# Redesigning a minibinder for a glyoxalase family protein

The target is a glyoxalase/bleomycin resistance/dioxygenase family protein from Gammaproteobacteria.

Target sequence: MACFTHIALHVQDVDKCVDFYQQYAELILVRERNIHGKQIIWLAEPSKESCFIFVILPGGPGHQQADNDFSHLGFALSDKKRVDDIAKKAAQAGILLWPPKQEPFPVGYYCGVLDPDGNRVEFSYGQPLGDNASHD

Starting binder: SISVRELREIKQEIVDELRRAGDPRAIRAFRRRALRQARIAERYAEQGDDVGFTKYRGYSAFAYLADVLREEVEAAKRAAQ

A model of the two together, with the target as the first chain:
Amino acid sequence: MACFTHIALHVQDVDKCVDFYQQYAELILVRERNIHGKQIIWLAEPSKESCFIFVILPGGPGHQQADNDFSHLGFALSDKKRVDDIAKKAAQAGILLWPPKQEPFPVGYYCGVLDPDGNRVEFSYGQPLGDNASHD
Amino acid sequence: SISVRELREIKQEIVDELRRAGDPRAIRAFRRRALRQARIAERYAEQGDDVGFTKYRGYSAFAYLADVLREEVEAAKRAAQ
């Protein structure tokens, strides 16, 4: 049986992206590697450093996502207030892509945010996923 | 197509402009325009137009921003009294 261990994404500005995921998703820096003069970062959820790693790689061709491309990253939050707090913060920073909206299970209550590289990031509550998984 | 940098710059300019105005009437007018555009885009989204859905979400986010900024202005006025 396979298990998920990581996702690795290229980003144009490593420092801005690390700051974003630490600030919005509360990920922690687990490892910083310097390989051939390039800084490679490993981020993880606190207490899950051996379970799943978000790898940030410097460079790449840049990211542009068409309006009809709904590819995104998702993070579960512990309640609706946390979703509202993220949306308010993102709106004030000019990076809110869609405001909080309640949908029926299993979609739940969610908003969308733009990361510094142009990745779409969803923050949600009420999905059957993560440590605080909901059920119908 | 518009780049991520250009998109962020445009959104930041809107935020800054509304904050500088500090005028609840201007914020309400912006909100009305955003909701009007969201309703138009929603009609396309209901027909399965994915670009329409993205626009609906975007204009809805602008209306949400207006509500956040109005709250900021009202809180600042209370703090000054």

Every verdict on binding here is computed from predicted structures, and nothing is measured.

Variant 1. Problem: Does p.Thr54Gln/p.Leu65Met leave the starting design's predicted binding intact? Solution: Yes, and it improves it. In binder helix 3, Gln54 trades threonine's hydrogen bond to the target's Asp67 backbone for one to Trp98, and also reaches Phe70. Flexible Met65 keeps target Ala91 and adds Gly94 and Leu96. Longer reach may help at either position. This becomes the template, the running best on which new replacements are made.

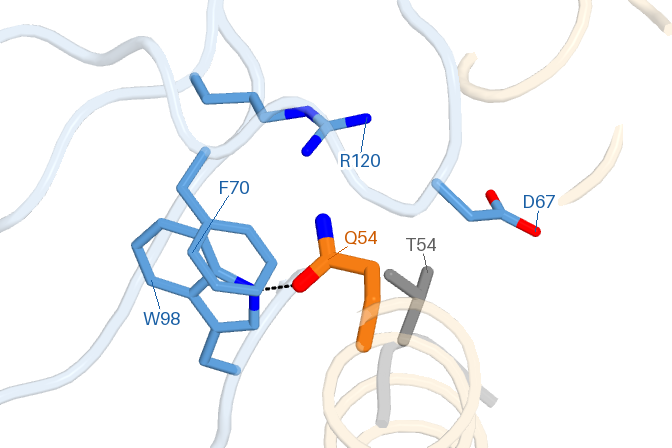
Replacement p.Thr54Gln, old side chain gray and new orange, with target Asp67, Phe70, Trp98 and Arg120 in blue. Each close-up shows one of several predicted models, with close polar atoms joined by dashes; the description keeps to bonds found in a majority of the models.

Variant 2. Problem: Suppose someone swaps in p.Val51Thr. Would that be an upgrade? Solution: No, the prediction is more of a wash. Threonine, similar in size but polar, keeps this helix 3 position against target Asp67 and loses Asn68, a contact that seems dispensable.

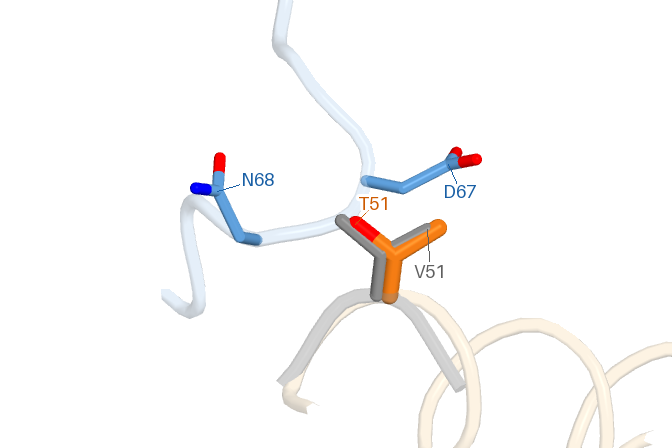
Replacement p.Val51Thr beside target Asp67 and Asn68.

Variant 3. Problem: Is p.Ser3Gln/p.Arg8Ile a favourable change? Solution: No, it is predicted to be strongly unfavourable. In binder helix 1, Arg8 lies against target Ile95, Leu114, Asp115 and Pro116, hydrogen bonding to the Asp115 backbone. Short, nonpolar isoleucine keeps only Leu114. That loss is a plausible cause, though binder Gln3, now against target Ala-free loop residue Gln64, may contribute.

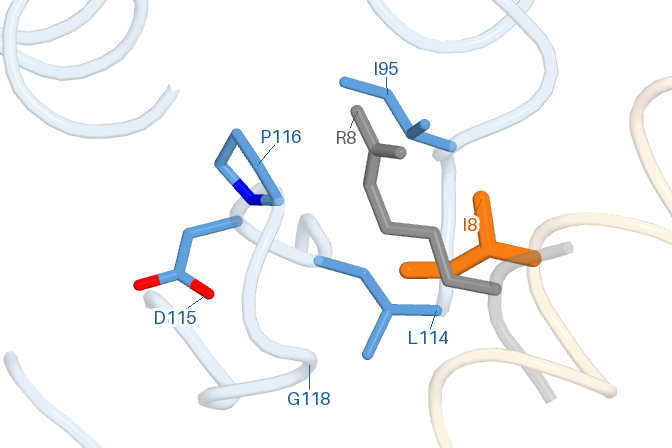
Replacement p.Arg8Ile with target Ile95, Leu114, Asp115 and Pro116.

Variant 4. Problem: Does p.Arg57Trp leave binding intact? Solution: No, it impairs predicted binding. Both side chains rest on target Trp98 from helix 3, but binder Val4, Arg5 and Val51 lose contacts. The rigid ring may fit less easily than flexible arginine.

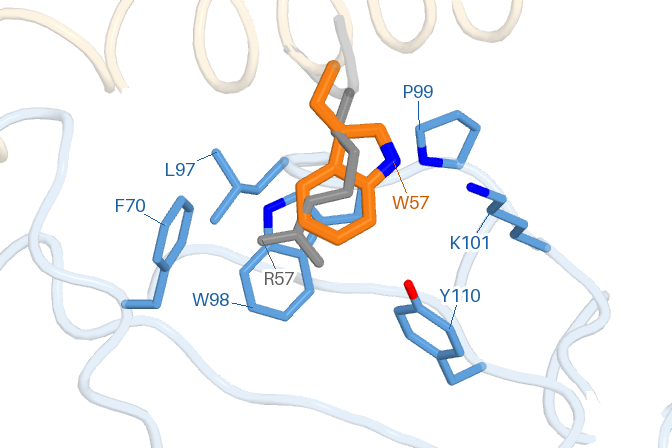
Replacement p.Arg57Trp near target Phe70, Trp98 and Tyr110.

Variant 5. Problem: Would swapping in p.Ser1Gly/p.Glu42Lys be an upgrade? Solution: No, modelled binding is about the same. Binder Ser1 only grazes target Gln64, and glycine finds no lasting partner. Position 42, in helix 2, stays off the target with either charge.

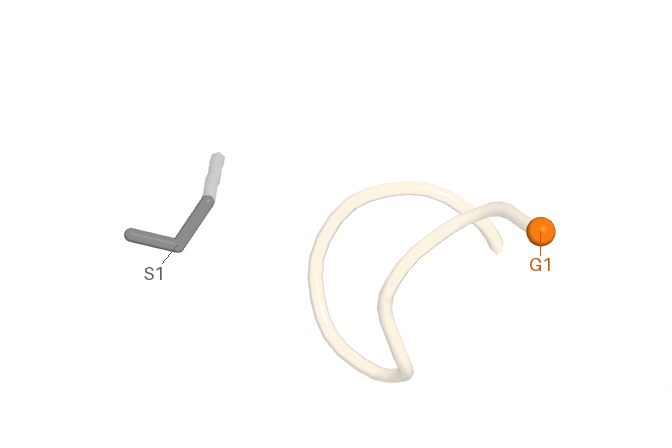
Replacement p.Ser1Gly, with the old binder overlaid on the new pose and no target residue nearby.

Variant 6. Problem: Could you say whether p.Tyr64Phe/p.Glu72Phe is favourable? Solution: It is very unfavourable in the prediction. In the template's helix 3, Tyr64 nestles among target Ala87, Ala91, Leu96, Pro99 and Pro100, while Glu72 brushes target Gln92. The variant cannot be placed reliably, so contacts cannot tell us which replacement hurts.

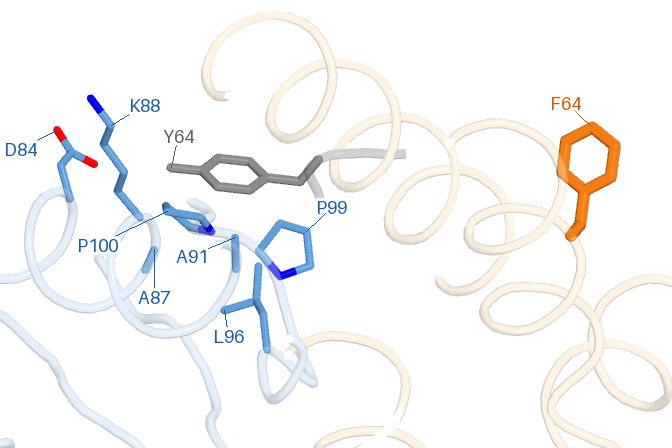
Replacement p.Tyr64Phe overlaid on the template's pose, among target Ala87, Ala91, Leu96, Pro99 and Pro100.

Variant 7. Problem: Does binding survive p.Val15Asp intact? Solution: No, predicted binding suffers badly. Val15, in binder helix 1, touches target Gly94. Aspartate loses that contact, and binder Val4 slips off target His63, Gln65 and Gly118. A charge in place of a hydrophobic side chain may unsettle how this helix sits.

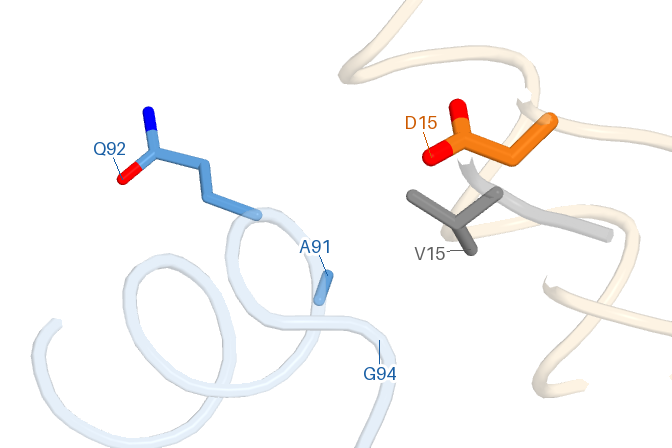
Replacement p.Val15Asp near target Ala91, Gln92 and Gly94.

Variant 8. Problem: Suppose the binder carries p.Ser3Asp/p.Tyr64Phe. Is that an upgrade? Solution: No, it is a predicted wash. Binder Asp3 makes a backbone hydrogen bond to target Gln64, and binder Phe64 keeps all of tyrosine's partners, so the hydroxyl looks optional. This casts suspicion on p.Glu72Phe in variant 6, although that replacement is not isolated.

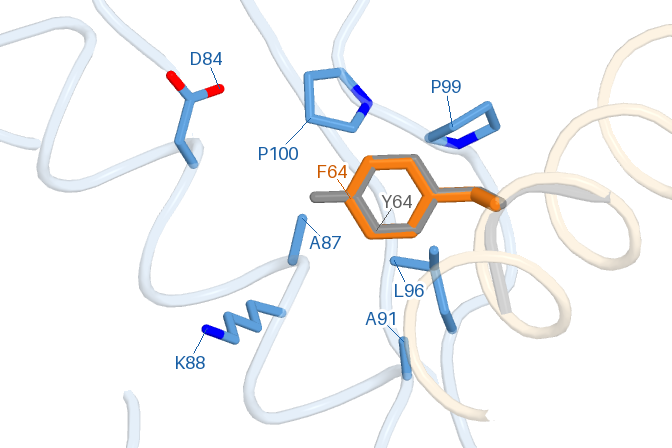
Replacement p.Tyr64Phe among target Ala87, Ala91, Leu96, Pro99 and Pro100.

Variant 9. Problem: Is p.Leu7Tyr/p.Asp50Asn favourable for binding? Solution: It is computed to be neutral. Binder position 7 makes no stable contact either way. In helix 3, Asn50 meets target Asn68 and Phe70 just as aspartate does, suggesting that shape matters more than charge there.

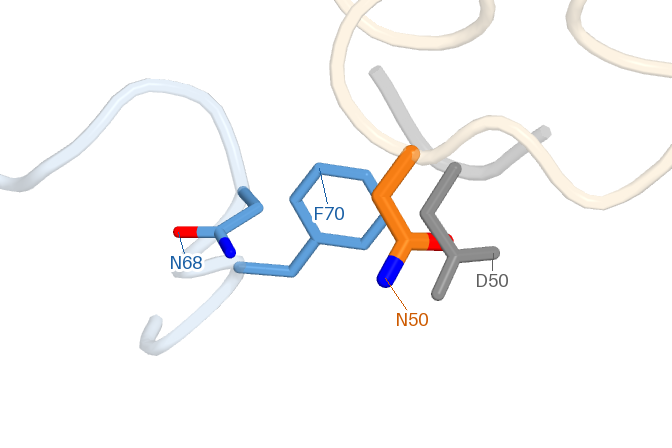
Replacement p.Asp50Asn beside target Asn68 and Phe70.

Variant 10. Problem: Does p.Lys11Asn leave binding intact? Solution: Yes, and predicted binding improves. In binder helix 1, Lys11 hydrogen bonds to the target's Leu96 backbone and touches Leu114, while asparagine does neither. The benefit may be indirect: binder Val4 shifts onto target Asp67, adding a backbone hydrogen bond, and binder Glu71 forms a salt bridge with target Lys88. This variant becomes the template.

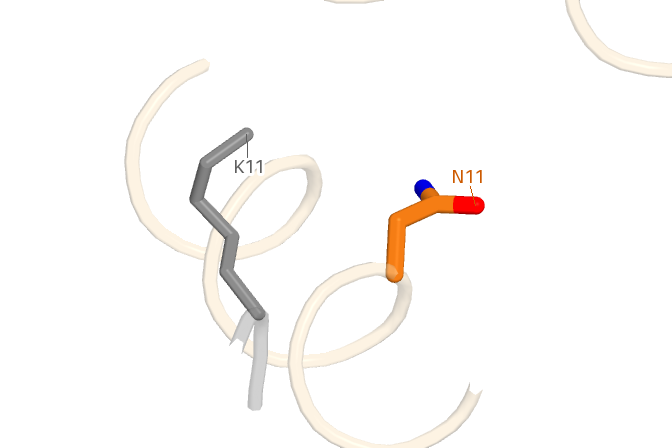
Replacement p.Lys11Asn, with the old binder overlaid on the new pose and no target residue nearby.

Variant 11. Problem: Would p.Ala61Phe/p.Glu71Val be an upgrade? Solution: No, it is a steep predicted downgrade, with no trustworthy placement on the target. In the template's helix 3, Ala61 sits against target Leu96 and Glu71 pairs with target Lys88. Phenylalanine may crowd the first site, and valine cannot form a salt bridge, so either could be responsible.

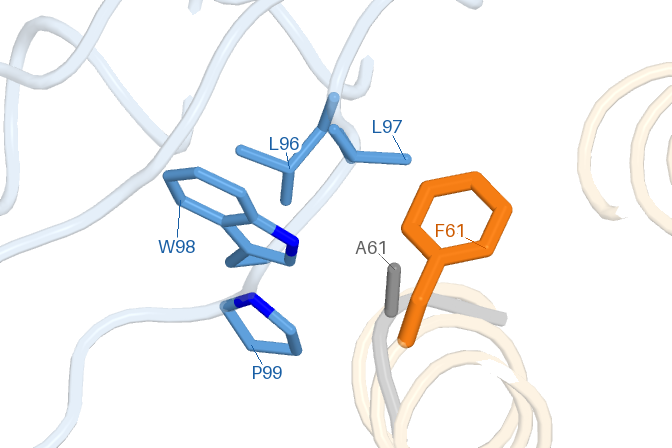
Replacement p.Ala61Phe with target Leu96, Leu97, Trp98 and Pro99.

Variant 12. Problem: Is p.Arg5Phe/p.Ser60Met a favourable change? Solution: No, modelled binding is far worse. Binder position 5 still skims target Asp67, and position 60, in helix 3, still rests on target Pro99. The contacts do not explain the drop.

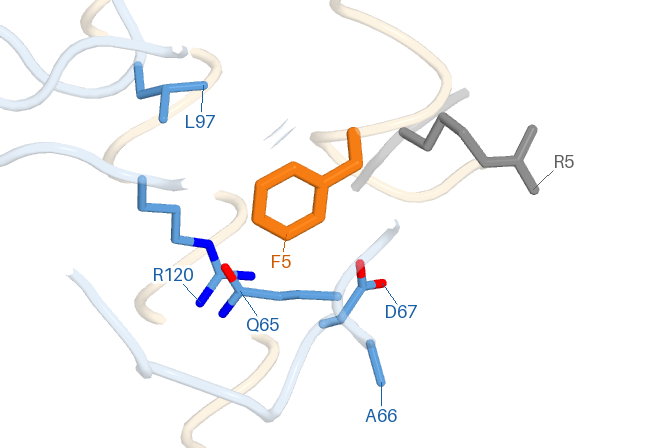
Replacement p.Arg5Phe near target Gln65, Asp67 and Arg120.

Variant 13. Problem: Does p.Ala29Glu leave binding intact? Solution: Yes, predicted binding is essentially untouched. Neither side chain engages the target from this spot in helix 2, which probably explains why the added charge is tolerated.

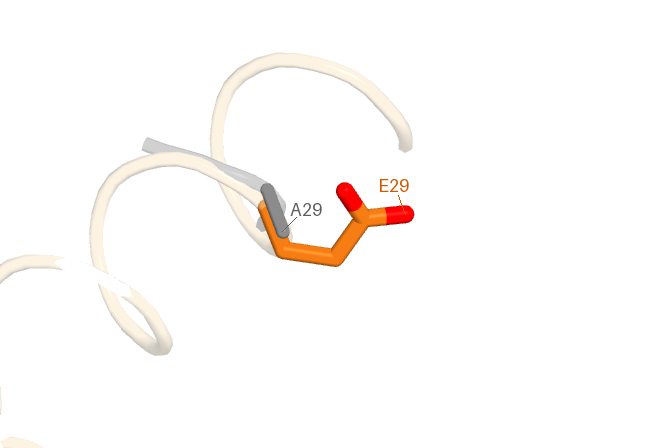
Replacement p.Ala29Glu, with no target residue close enough to draw.

Variant 14. Problem: Suppose someone swaps in p.Tyr64Trp. Is that an upgrade? Solution: No, it is a large predicted downgrade. Tryptophan keeps tyrosine's partners and also meets target Lys88, whose salt bridge to binder Glu71 disappears. Since phenylalanine fits in variant 8, the double ring may simply be too large.

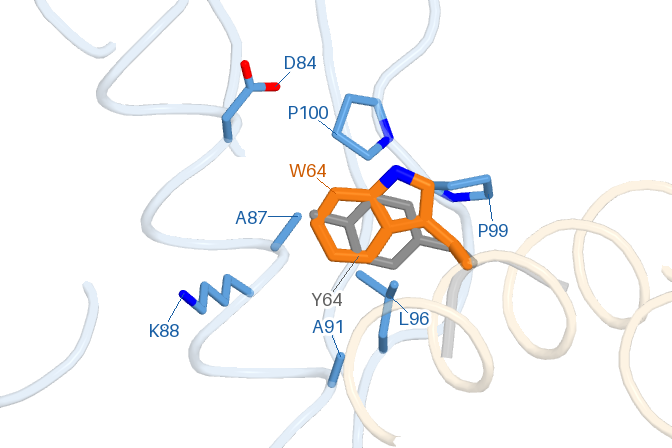
Replacement p.Tyr64Trp among target Ala87, Lys88, Ala91, Leu96 and Pro99.

Variant 15. Problem: Could you say whether p.Val15Met is favourable? Solution: The prediction is neither favourable nor harmful. In this template, neither side chain holds a target contact. Binder Arg8 gains a hydrogen bond to the target's Leu96 backbone, perhaps offsetting the loss of the Glu71 salt bridge. Unlike aspartate, methionine keeps the position hydrophobic.

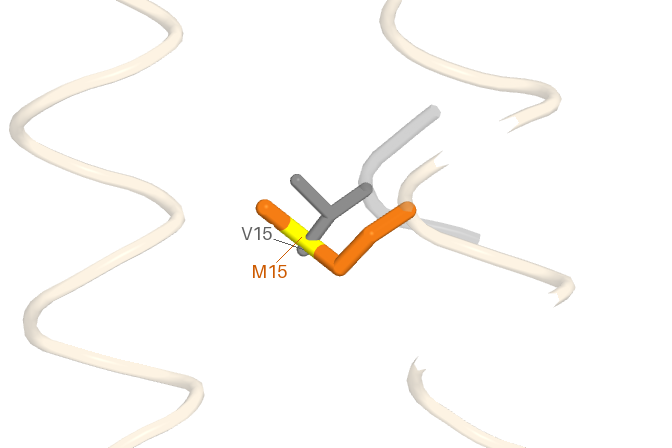
Replacement p.Val15Met, with no target residue close enough to draw.

Variant 16. Problem: Does p.Ser3Arg leave binding intact? Solution: No, it severely impairs predicted binding. In the binder's opening loop, serine grazes target Asp67, whereas arginine settles on Gln64. Binder Val4 loses its hold on target Asp67, and the salt bridge to target Lys88 breaks. The long, positive side chain may shift the binder unfavourably, despite new contacts for its Arg8.

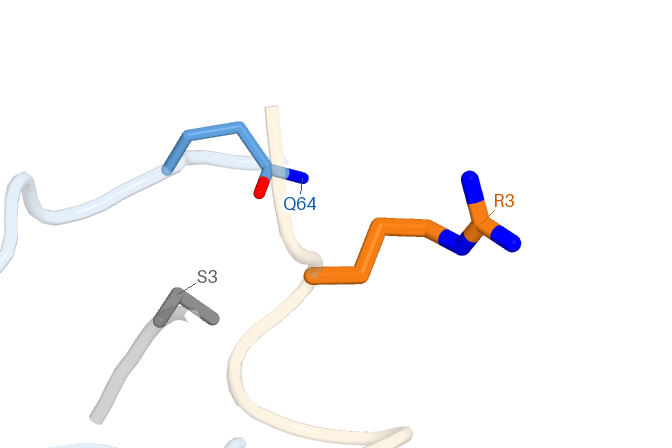
Replacement p.Ser3Arg beside target Gln64, with the old binder overlaid on the new pose.

Variant 17. Problem: Would swapping in p.Gln37Ile/p.Gln54Thr be an upgrade? Solution: No, it is a predicted downgrade. Binder Thr54 regains its hydrogen bond to the target's Asp67 backbone but gives up Phe70. Position 37, in helix 2, stays off the target, so position 54 is the likelier cause, though this is unproven.

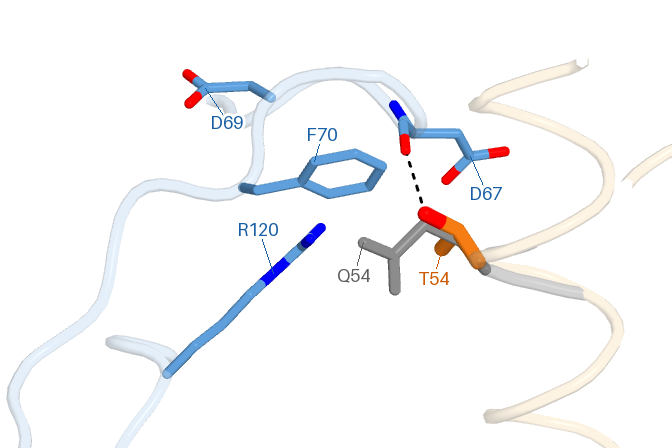
Replacement p.Gln54Thr with target Asp67, Asp69, Phe70 and Arg120.

The best design overall is variant 10, which carries p.Lys11Asn/p.Thr54Gln/p.Leu65Met. Its interface is modelled with confidence, and its predicted binding is far better than the starting design's.

Final binder: SISVRELREINQEIVDELRRAGDPRAIRAFRRRALRQARIAERYAEQGDDVGFQKYRGYSAFAYMADVLREEVEAAKRAAQ

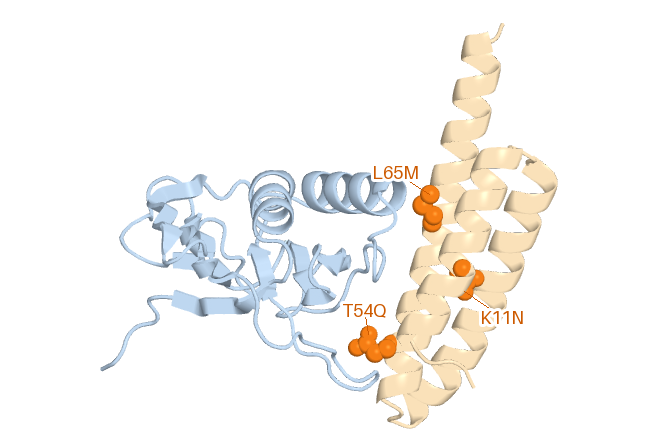
The final complex, target pale blue and binder pale orange, with side chains that differ from the start as orange spheres.

The predictions favour an interface carried by binder helix 3. They prefer a single aromatic ring at position 64 for the target's hydrophobic patch around Ala91, Leu96 and Pro99, flanked in the best design by small Ser60 and Ala61 and flexible Met65. Binder Asp50, Phe53 and Gln54 gather around target Phe70, Arg57 lies on target Trp98, and acidic Glu71 pairs with target Lys88. In binder helix 1, the favoured combination is Val4 on target Asp67, Arg8 hydrogen bonding to the target backbone, asparagine over lysine at 11, and a hydrophobic residue at 15.

The predictions argue against tryptophan at binder positions 57 or 64, aspartate at 15 and arginine at 3. Evidence from paired replacements also suggests caution with shortening Arg8 or placing large hydrophobic residues at 5, 60, 61 or 72.